# Pairing Two Helices with a Bacterial DUF1844 Domain

## The target site and the starting sequence

A lone glutamate among leucines is the most distinctive feature of this site. It gives a binder one clear charge to answer on a surface that otherwise mostly rewards greasy side chains. The target is a DUF1844 domain-containing protein from Bacteria, and the binder is a 91-residue miniprotein. No binding has been measured here: the structures and the effects of every mutation are computed predictions.

Target sequence: MVSNDKLRLLFESLGAQIMEHAHNPRGSVAMLMTETLRFRDKLKDETGVILTVEDTRKALDALECHLTGQPQPGDLSDEQRALARIYIDRLTLFS

Starting binder sequence: SEEEKELEELLITIVKPLKSLAEKKPKYHKLFIQSAKFLVLIVKIEGGFSKKFLREFLKIVKEFYEKVKGDDEEDDKELEEIIKELEELIQ

Predicted starting complex, target first:
């Protein structure tokens, strides 16, 4: 089984290298996973709230709605909305 | 452990929307394919991923391949390589 710390290190180091060389790789699994783990740690450290897999899924649904021009889901929690904003910002930084 | 199982579940949770997006919009085909290639690289380097995860990941890639096969020759080749690598890892 892959430990949390090893997986994060692998995504951060290898993901950064691959994304630097990949032309327009926005929305890659590396970037999304890295940002998810960073947000999860920050949320726990600052508020004690544990981000769930379901919270992540809802934020990713909002990202998909944004990228396909569909209305945003109306019932996102504050944490889910914040995470979705991070995903959207990362995906729109380069074009 | 439960944390490691949750991380594999989180990865699947991320890969599925990328596949769904690529199925809906052809401009995102390369995005999904690059994400899958990167994840295969991680799986090969780390070596600790469960067979359950590998089978779920393979299923996702195969479903995408079946939907887009024939649209782009280069994409077909890359997807076929990913599938072959995952099948070898599961063996």

The glutamate is target E64, with L60, L63 and L67 close by in the sequence. Two binder helices cover the site. In the starting model, helix 1 places L10, L11, I14 and L18 against target residues such as F11, V29, L32 and M33, while its E6 forms a salt bridge with target R40. Helix 2 contributes F38 and I42, which meet target F11 and L14 among others. Each candidate below is compared with the parent sequence, meaning the best design so far.

## Around E64 and the L10/L14 patch

Q: Binder K24, on helix 1, forms a salt bridge with target E64. What happens in candidate K24N?

A: The mutation is predicted to be damaging, so K24 stays. The model finds no reliable placement for N24. Asparagine is polar but uncharged, so the likely loss is the charge that answers E64.

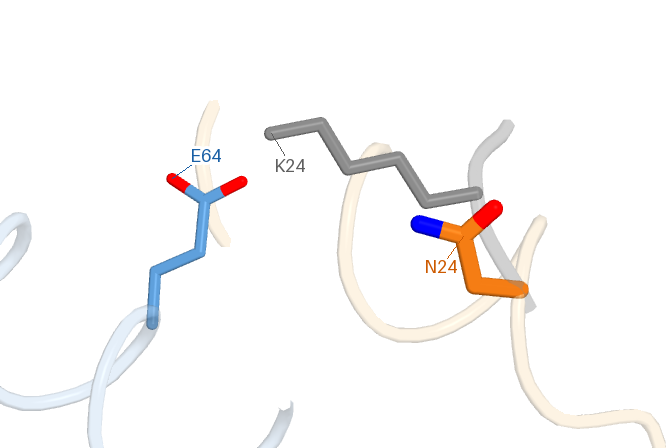
K24N near target E64, with the old side chain in gray, the new one in orange and the target's residues in blue. In every panel, a dashed line is a polar contact in that particular model; a bond that most other predictions lack is treated as absent in the text.

Q: Binder I42, on helix 2, rests against target L10 and L14. How does candidate I42K fare?

A: Predicted binding is reduced, and the parent sequence is unchanged. K42 has no dependable modelled position. A charged lysine is probably a poor partner for a patch of leucines.

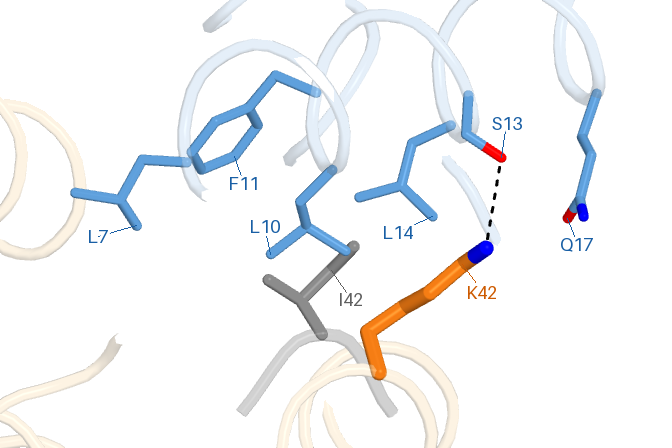
I42K with target residues L7, L10, F11, S13, L14 and Q17.

Q: Binder L41, beside I42, makes only slight contact with target I18. Does candidate L41M matter?

A: Predicted binding is essentially unchanged, and L41 is kept. M41 makes an equally slight contact, now with target L14. Swapping one hydrophobic side chain for another at a marginal contact plausibly costs little.

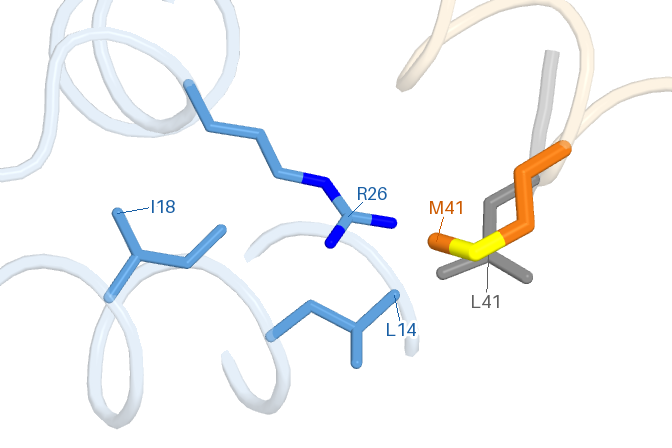
L41M with target residues L14, I18 and R26.

## Near V53 and the P25–S28 stretch

Q: Binder E9, on helix 1, lies against target V53. Can a large aromatic ring take its place in candidate E9W?

A: The mutation is predicted to be damaging, and E9 remains. W9 has no trustworthy placement, so the contacts do not explain the result. Tryptophan's much greater bulk is one possible cause.

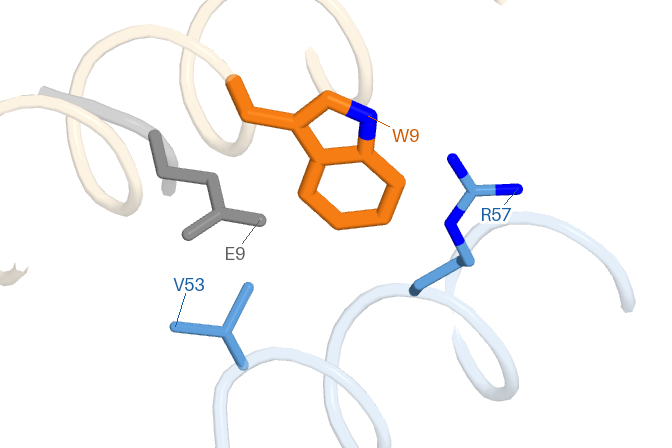
E9W with target residues V53 and R57.

Q: Binder L31, near the start of helix 2, touches target G27. What does candidate L31K do?

A: Predicted binding is reduced, so L31 stays. K31 is not confidently placed. The mutation trades a hydrophobic side chain for a positive charge close to target R26, which is probably unfavorable.

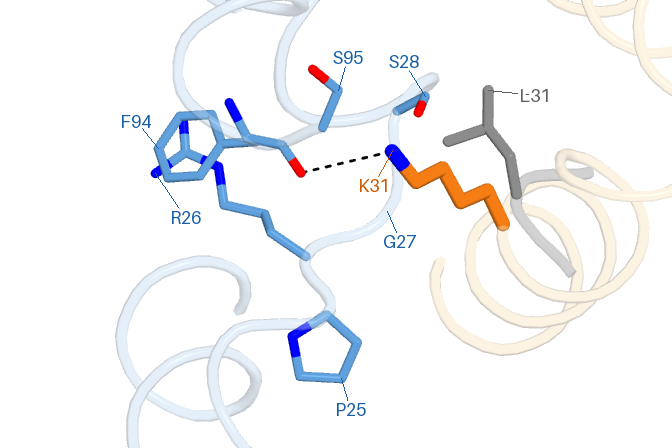
L31K with target residues P25, R26, G27, S28, F94 and S95.

Q: Binder Q34, one turn further along helix 2, has no lasting contact with the target. What changes in candidate Q34D?

A: The mutation is predicted to be advantageous, and D34 joins the parent sequence. D34 now contacts target R26, and opposite charges offer a simple likely reason. Elsewhere, binder F38 gains target V29 and gives up I18.

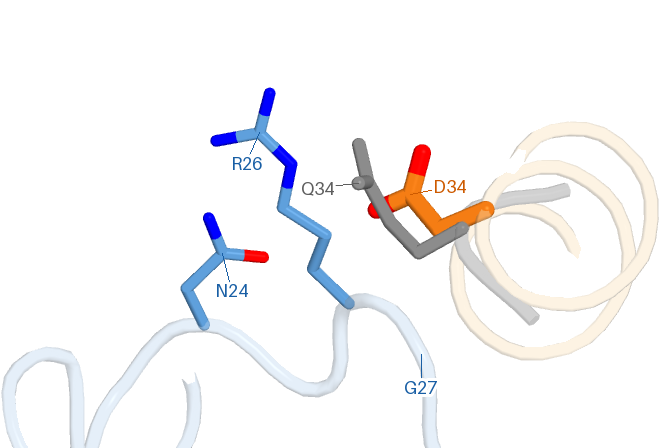
Q34D with target residues N24, R26 and G27.

## The far end and middle of helix 2

Q: Binder E46, near the end of helix 2, touches target L10 and K6 and forms a salt bridge with K6. What does candidate E46L do?

A: Predicted binding is reduced, and E46 is retained. L46 still meets L10 and adds target V2, but it cannot keep the salt bridge. F38 regains I18 and I42 regains L14, while binder F49 loses V2. The lost charge pair may outweigh the added hydrophobic contacts.

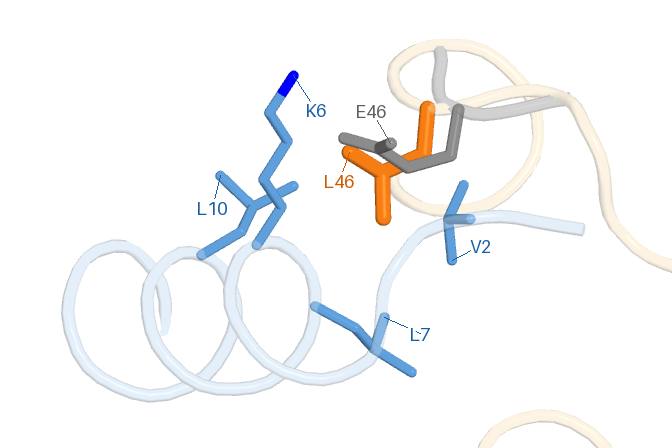
E46L with target residues V2, K6, L7 and L10.

Q: Binder F38, in the middle of helix 2, sits against target L14, V29 and A30. Can a flexible, non-aromatic side chain replace it in candidate F38M?

A: The mutation is predicted to be damaging, and F38 stays. M38 has no settled modelled position. Methionine is hydrophobic too, so greasiness alone seems not to be enough; the phenylalanine ring probably fills this spot better.

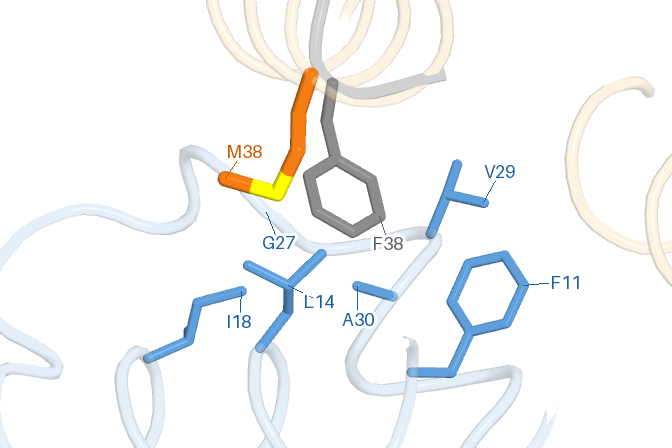
F38M with target residues F11, L14, I18, G27, V29 and A30.

Q: Candidate I14Q, L21F, L39V, S50T changes four positions at once. Binder I14 meets target V29, L32, M33 and L60; L21 meets L67; L39 only grazes F11; and S50 has no steady contact. What is the combined effect?

A: Predicted binding is greatly reduced, and none of the four mutations is adopted. No new side chain is reliably placed. Putting polar glutamine where I14 meets four hydrophobic residues is a plausible contributor, but the mutations are not separated.

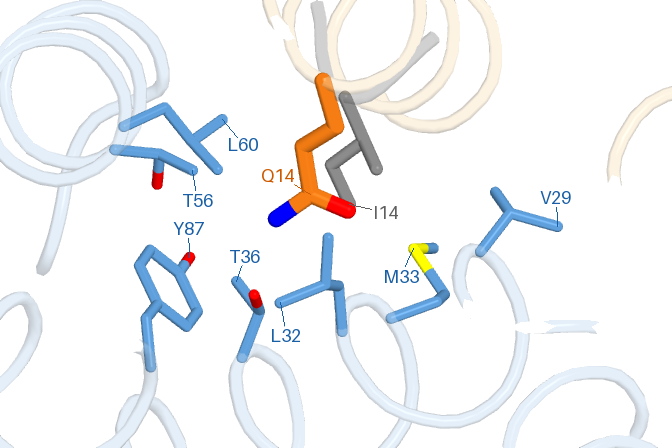
I14Q laid onto the earlier design's pose, with target residues V29, L32, M33, T36, T56, L60 and Y87.

Q: D34, now part of the parent sequence, contacts target R26. What if its charge is reversed in candidate D34K?

A: The mutation is predicted to be severely damaging, and D34 stays. K34 has no dependable placement. Lysine would bring a second positive charge towards R26, so repulsion is the likely problem.

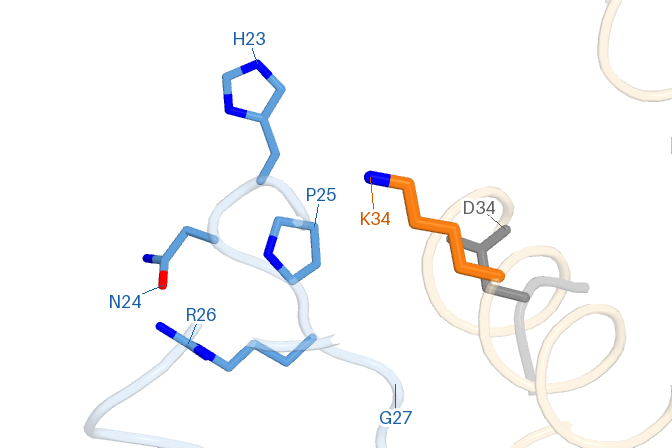
D34K with target residues H23, N24, P25, R26 and G27.

## Both helices against the N4–R57 surface

Q: Candidate L7M, T13V, L31M, D71E has three mutations at the interface. Binder L7 touches target N4 and L7, T13 touches V53 and R57, and L31 touches P25 and S28. D71, in a loop, touches nothing steadily. Do the changes help together?

A: Together they are predicted to be advantageous, and all four enter the parent sequence. M7 keeps both contacts and adds target L37, while V13 meets T56 and R57. M31 makes only light contact with N24, S28 and L91, and E71 still touches nothing. F38 gains I18 and I42 gains L14, but contacts from E3 to N4, D34 to R26 and F49 to V2 disappear. Methionine's longer reach at position 7 may help, though the credit cannot be divided.

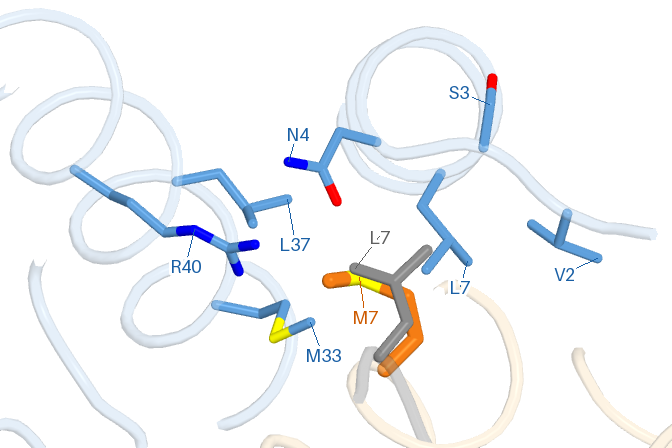
L7M with target residues V2, S3, N4, L7, M33, L37 and R40.

Q: Candidate E3T, L11V, S20N, D34N also combines four mutations. Binder E3 grazes target S3, L11 meets F11 and M33, S20 hydrogen-bonds to E64, and D34 now lies against N24. What follows?

A: Predicted binding is reduced, and the parent sequence keeps all four original residues. T3 reaches N4, V11 holds both of its contacts, N20 touches E64 without the hydrogen bond, and N34 meets R26. E4, L10 and V13 gain V2, T36 and V53 respectively, while L10 loses V53 and I42 loses F11. The missing hydrogen bond to E64 may contribute, but no single mutation can be blamed.

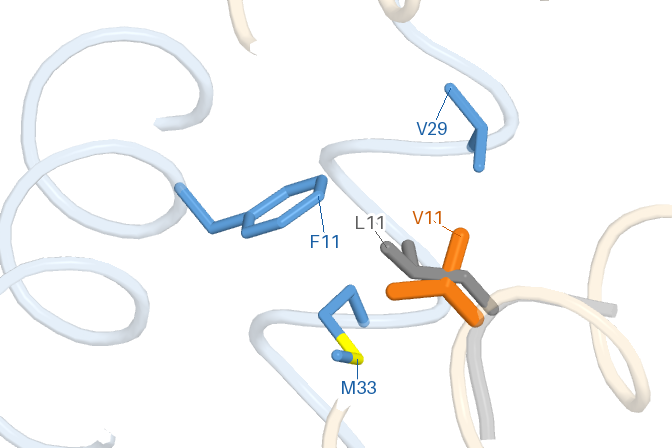
L11V with target residues F11, V29 and M33.

## Fitting F11, L14 and I18

Q: I42 now contacts target F11 and L14. Lysine has been tried here; what about a slightly smaller hydrophobic residue in candidate I42V?

A: The mutation is predicted to be tolerated, with no clear gain, so I42 remains. V42 touches L10 and F11. Contacts also appear from E4 and F49 to V2, and from D34 to R26. Valine probably serves because it stays hydrophobic, as lysine does not.

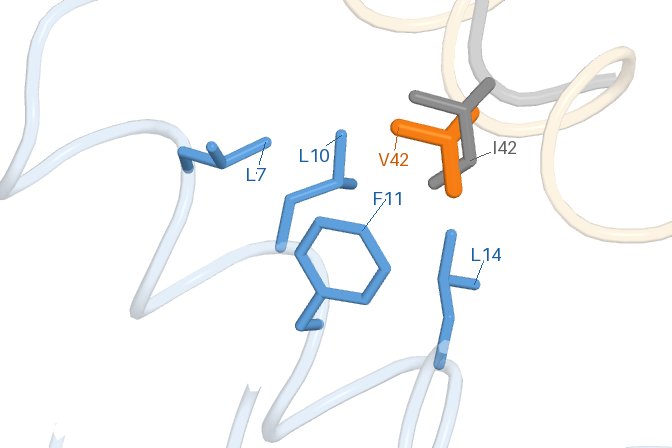
I42V with target residues L7, L10, F11 and L14.

Q: F38 now spans target F11, L14, G15, I18, V29 and A30. Does a larger aromatic ring serve as well in candidate F38W?

A: Predicted binding is reduced, and F38 stays again. W38 keeps only I18, although M7 gains M33 and V15 gains V29. Tryptophan is aromatic too, so its greater size is the likelier difficulty.

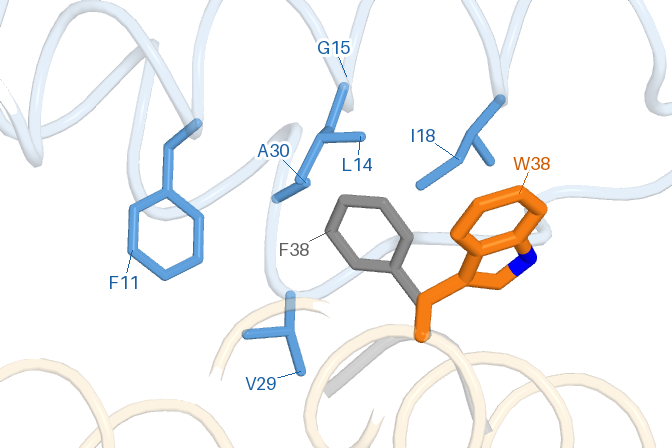
F38W with target residues F11, L14, G15, I18, V29 and A30.

## Helix 1 beside L60 and R40

Q: Binder P17, on helix 1, touches target L60 alone. What does candidate P17F bring?

A: The mutation is predicted to be advantageous, and F17 enters the parent sequence. F17 meets L32, L60, L63 and E64. M7 gains M33, L10 gains T36 and K24 gains further contact with E64, while V13 loses T56, I14 loses L60 and L18 loses L32. The larger hydrophobic ring probably covers more of the leucine-rich surface.

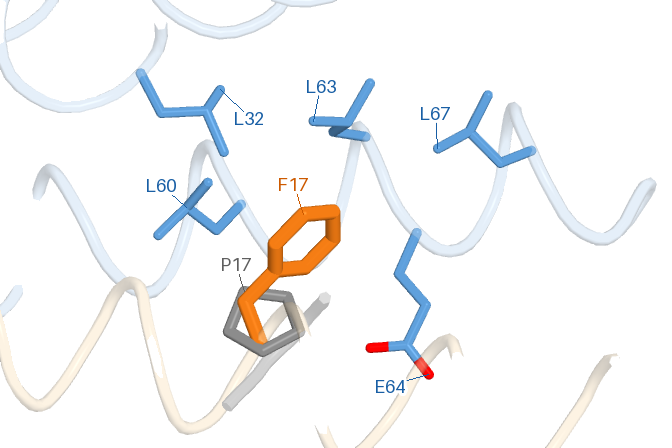
P17F with target residues L32, L60, L63, E64 and L67.

Q: Candidate E6D, L10P, L18P, K24R alters four helix 1 contacts. Binder E6 bridges to target R40 and touches V53; L10 meets M33, T36, V53 and T56; L18 meets V29; and K24 pairs with E64. Can the helix absorb this?

A: Predicted binding is greatly reduced, and all four mutations are left out. None of the new side chains is confidently placed. Proline tends to disrupt helices, so the two prolines are likely contributors, but the milder E6D and K24R swaps remain unjudged.

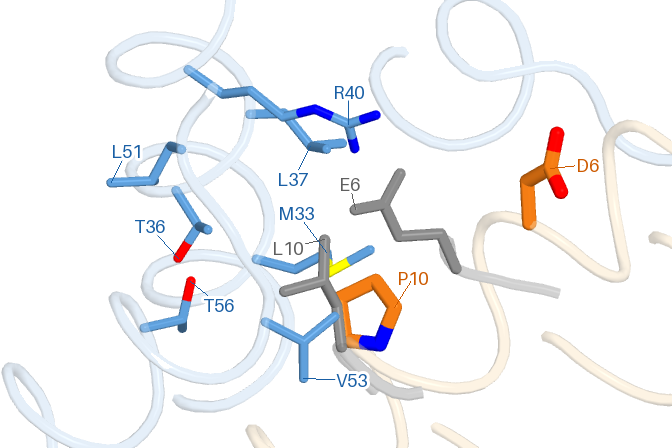
L10P and E6D laid onto the earlier design's pose, with target residues M33, T36, L37, R40, L51, V53 and T56.

## The V2/L10 corner

Q: E46 now touches target V2 and L10, with no salt bridge to K6 in the model. Does candidate E46L behave as it did before?

A: This time it is predicted to be tolerated, with binding about unchanged, and E46 stays. L46 touches the same two residues. With no modelled salt bridge to lose, the swap plausibly costs less.

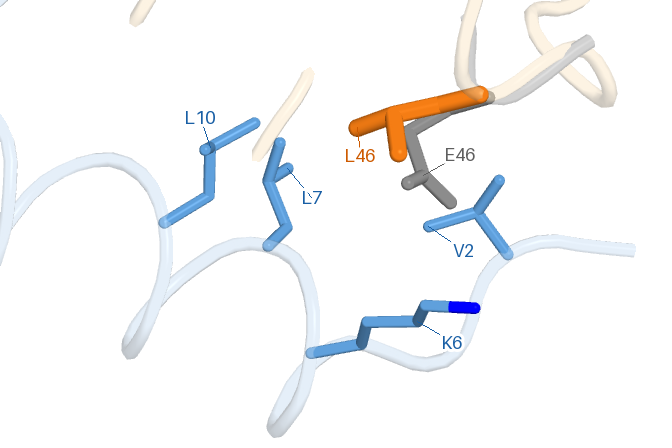
E46L with target residues V2, K6, L7 and L10.

## The complete interface

The best design carries L7M, T13V, P17F, L31M, Q34D and D71E, and its predicted binding is far better than that of the starting sequence.

Final binder sequence: SEEEKEMEELLIVIVKFLKSLAEKKPKYHKMFIDSAKFLVLIVKIEGGFSKKFLREFLKIVKEFYEKVKGEDEEDDKELEEIIKELEELIQ

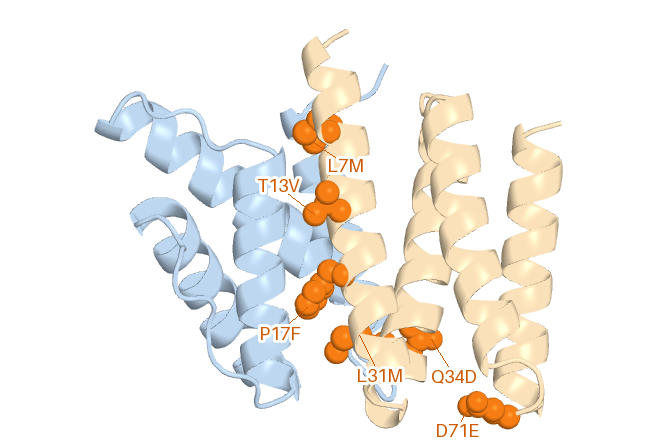
The whole final complex, with the target in pale blue, the binder in pale orange and the side chains that differ from the start as orange spheres.

## What this target wants from a binder

The predictions favor two helices with a hydrophobic core and a few well-placed charges. On helix 1, M7, L10, L11, I14, F17, L18 and L21 carry the greasy contacts. Only position 17 is tested alone, where a large aromatic ring is favored over proline. On helix 2, position 38 favors phenylalanine over both methionine and tryptophan, and position 42 accepts isoleucine or valine but not lysine.

Charge should answer charge. K24 suits target E64, and losing its charge is predicted to hurt. D34 suits the region around R26, where lysine is strongly disfavored. E6 pairs with R40 in the model, though its value is never isolated. At position 46, glutamate is safe, while leucine's predicted effect depends on the surrounding design.

The predictions advise against lysine at position 31 and tryptophan at position 9. Polar residues in the core and prolines within helix 1 also look risky, but that evidence comes from combined mutations. The gain from L7M, T13V, L31M and D71E likewise belongs to the group, not to any one member.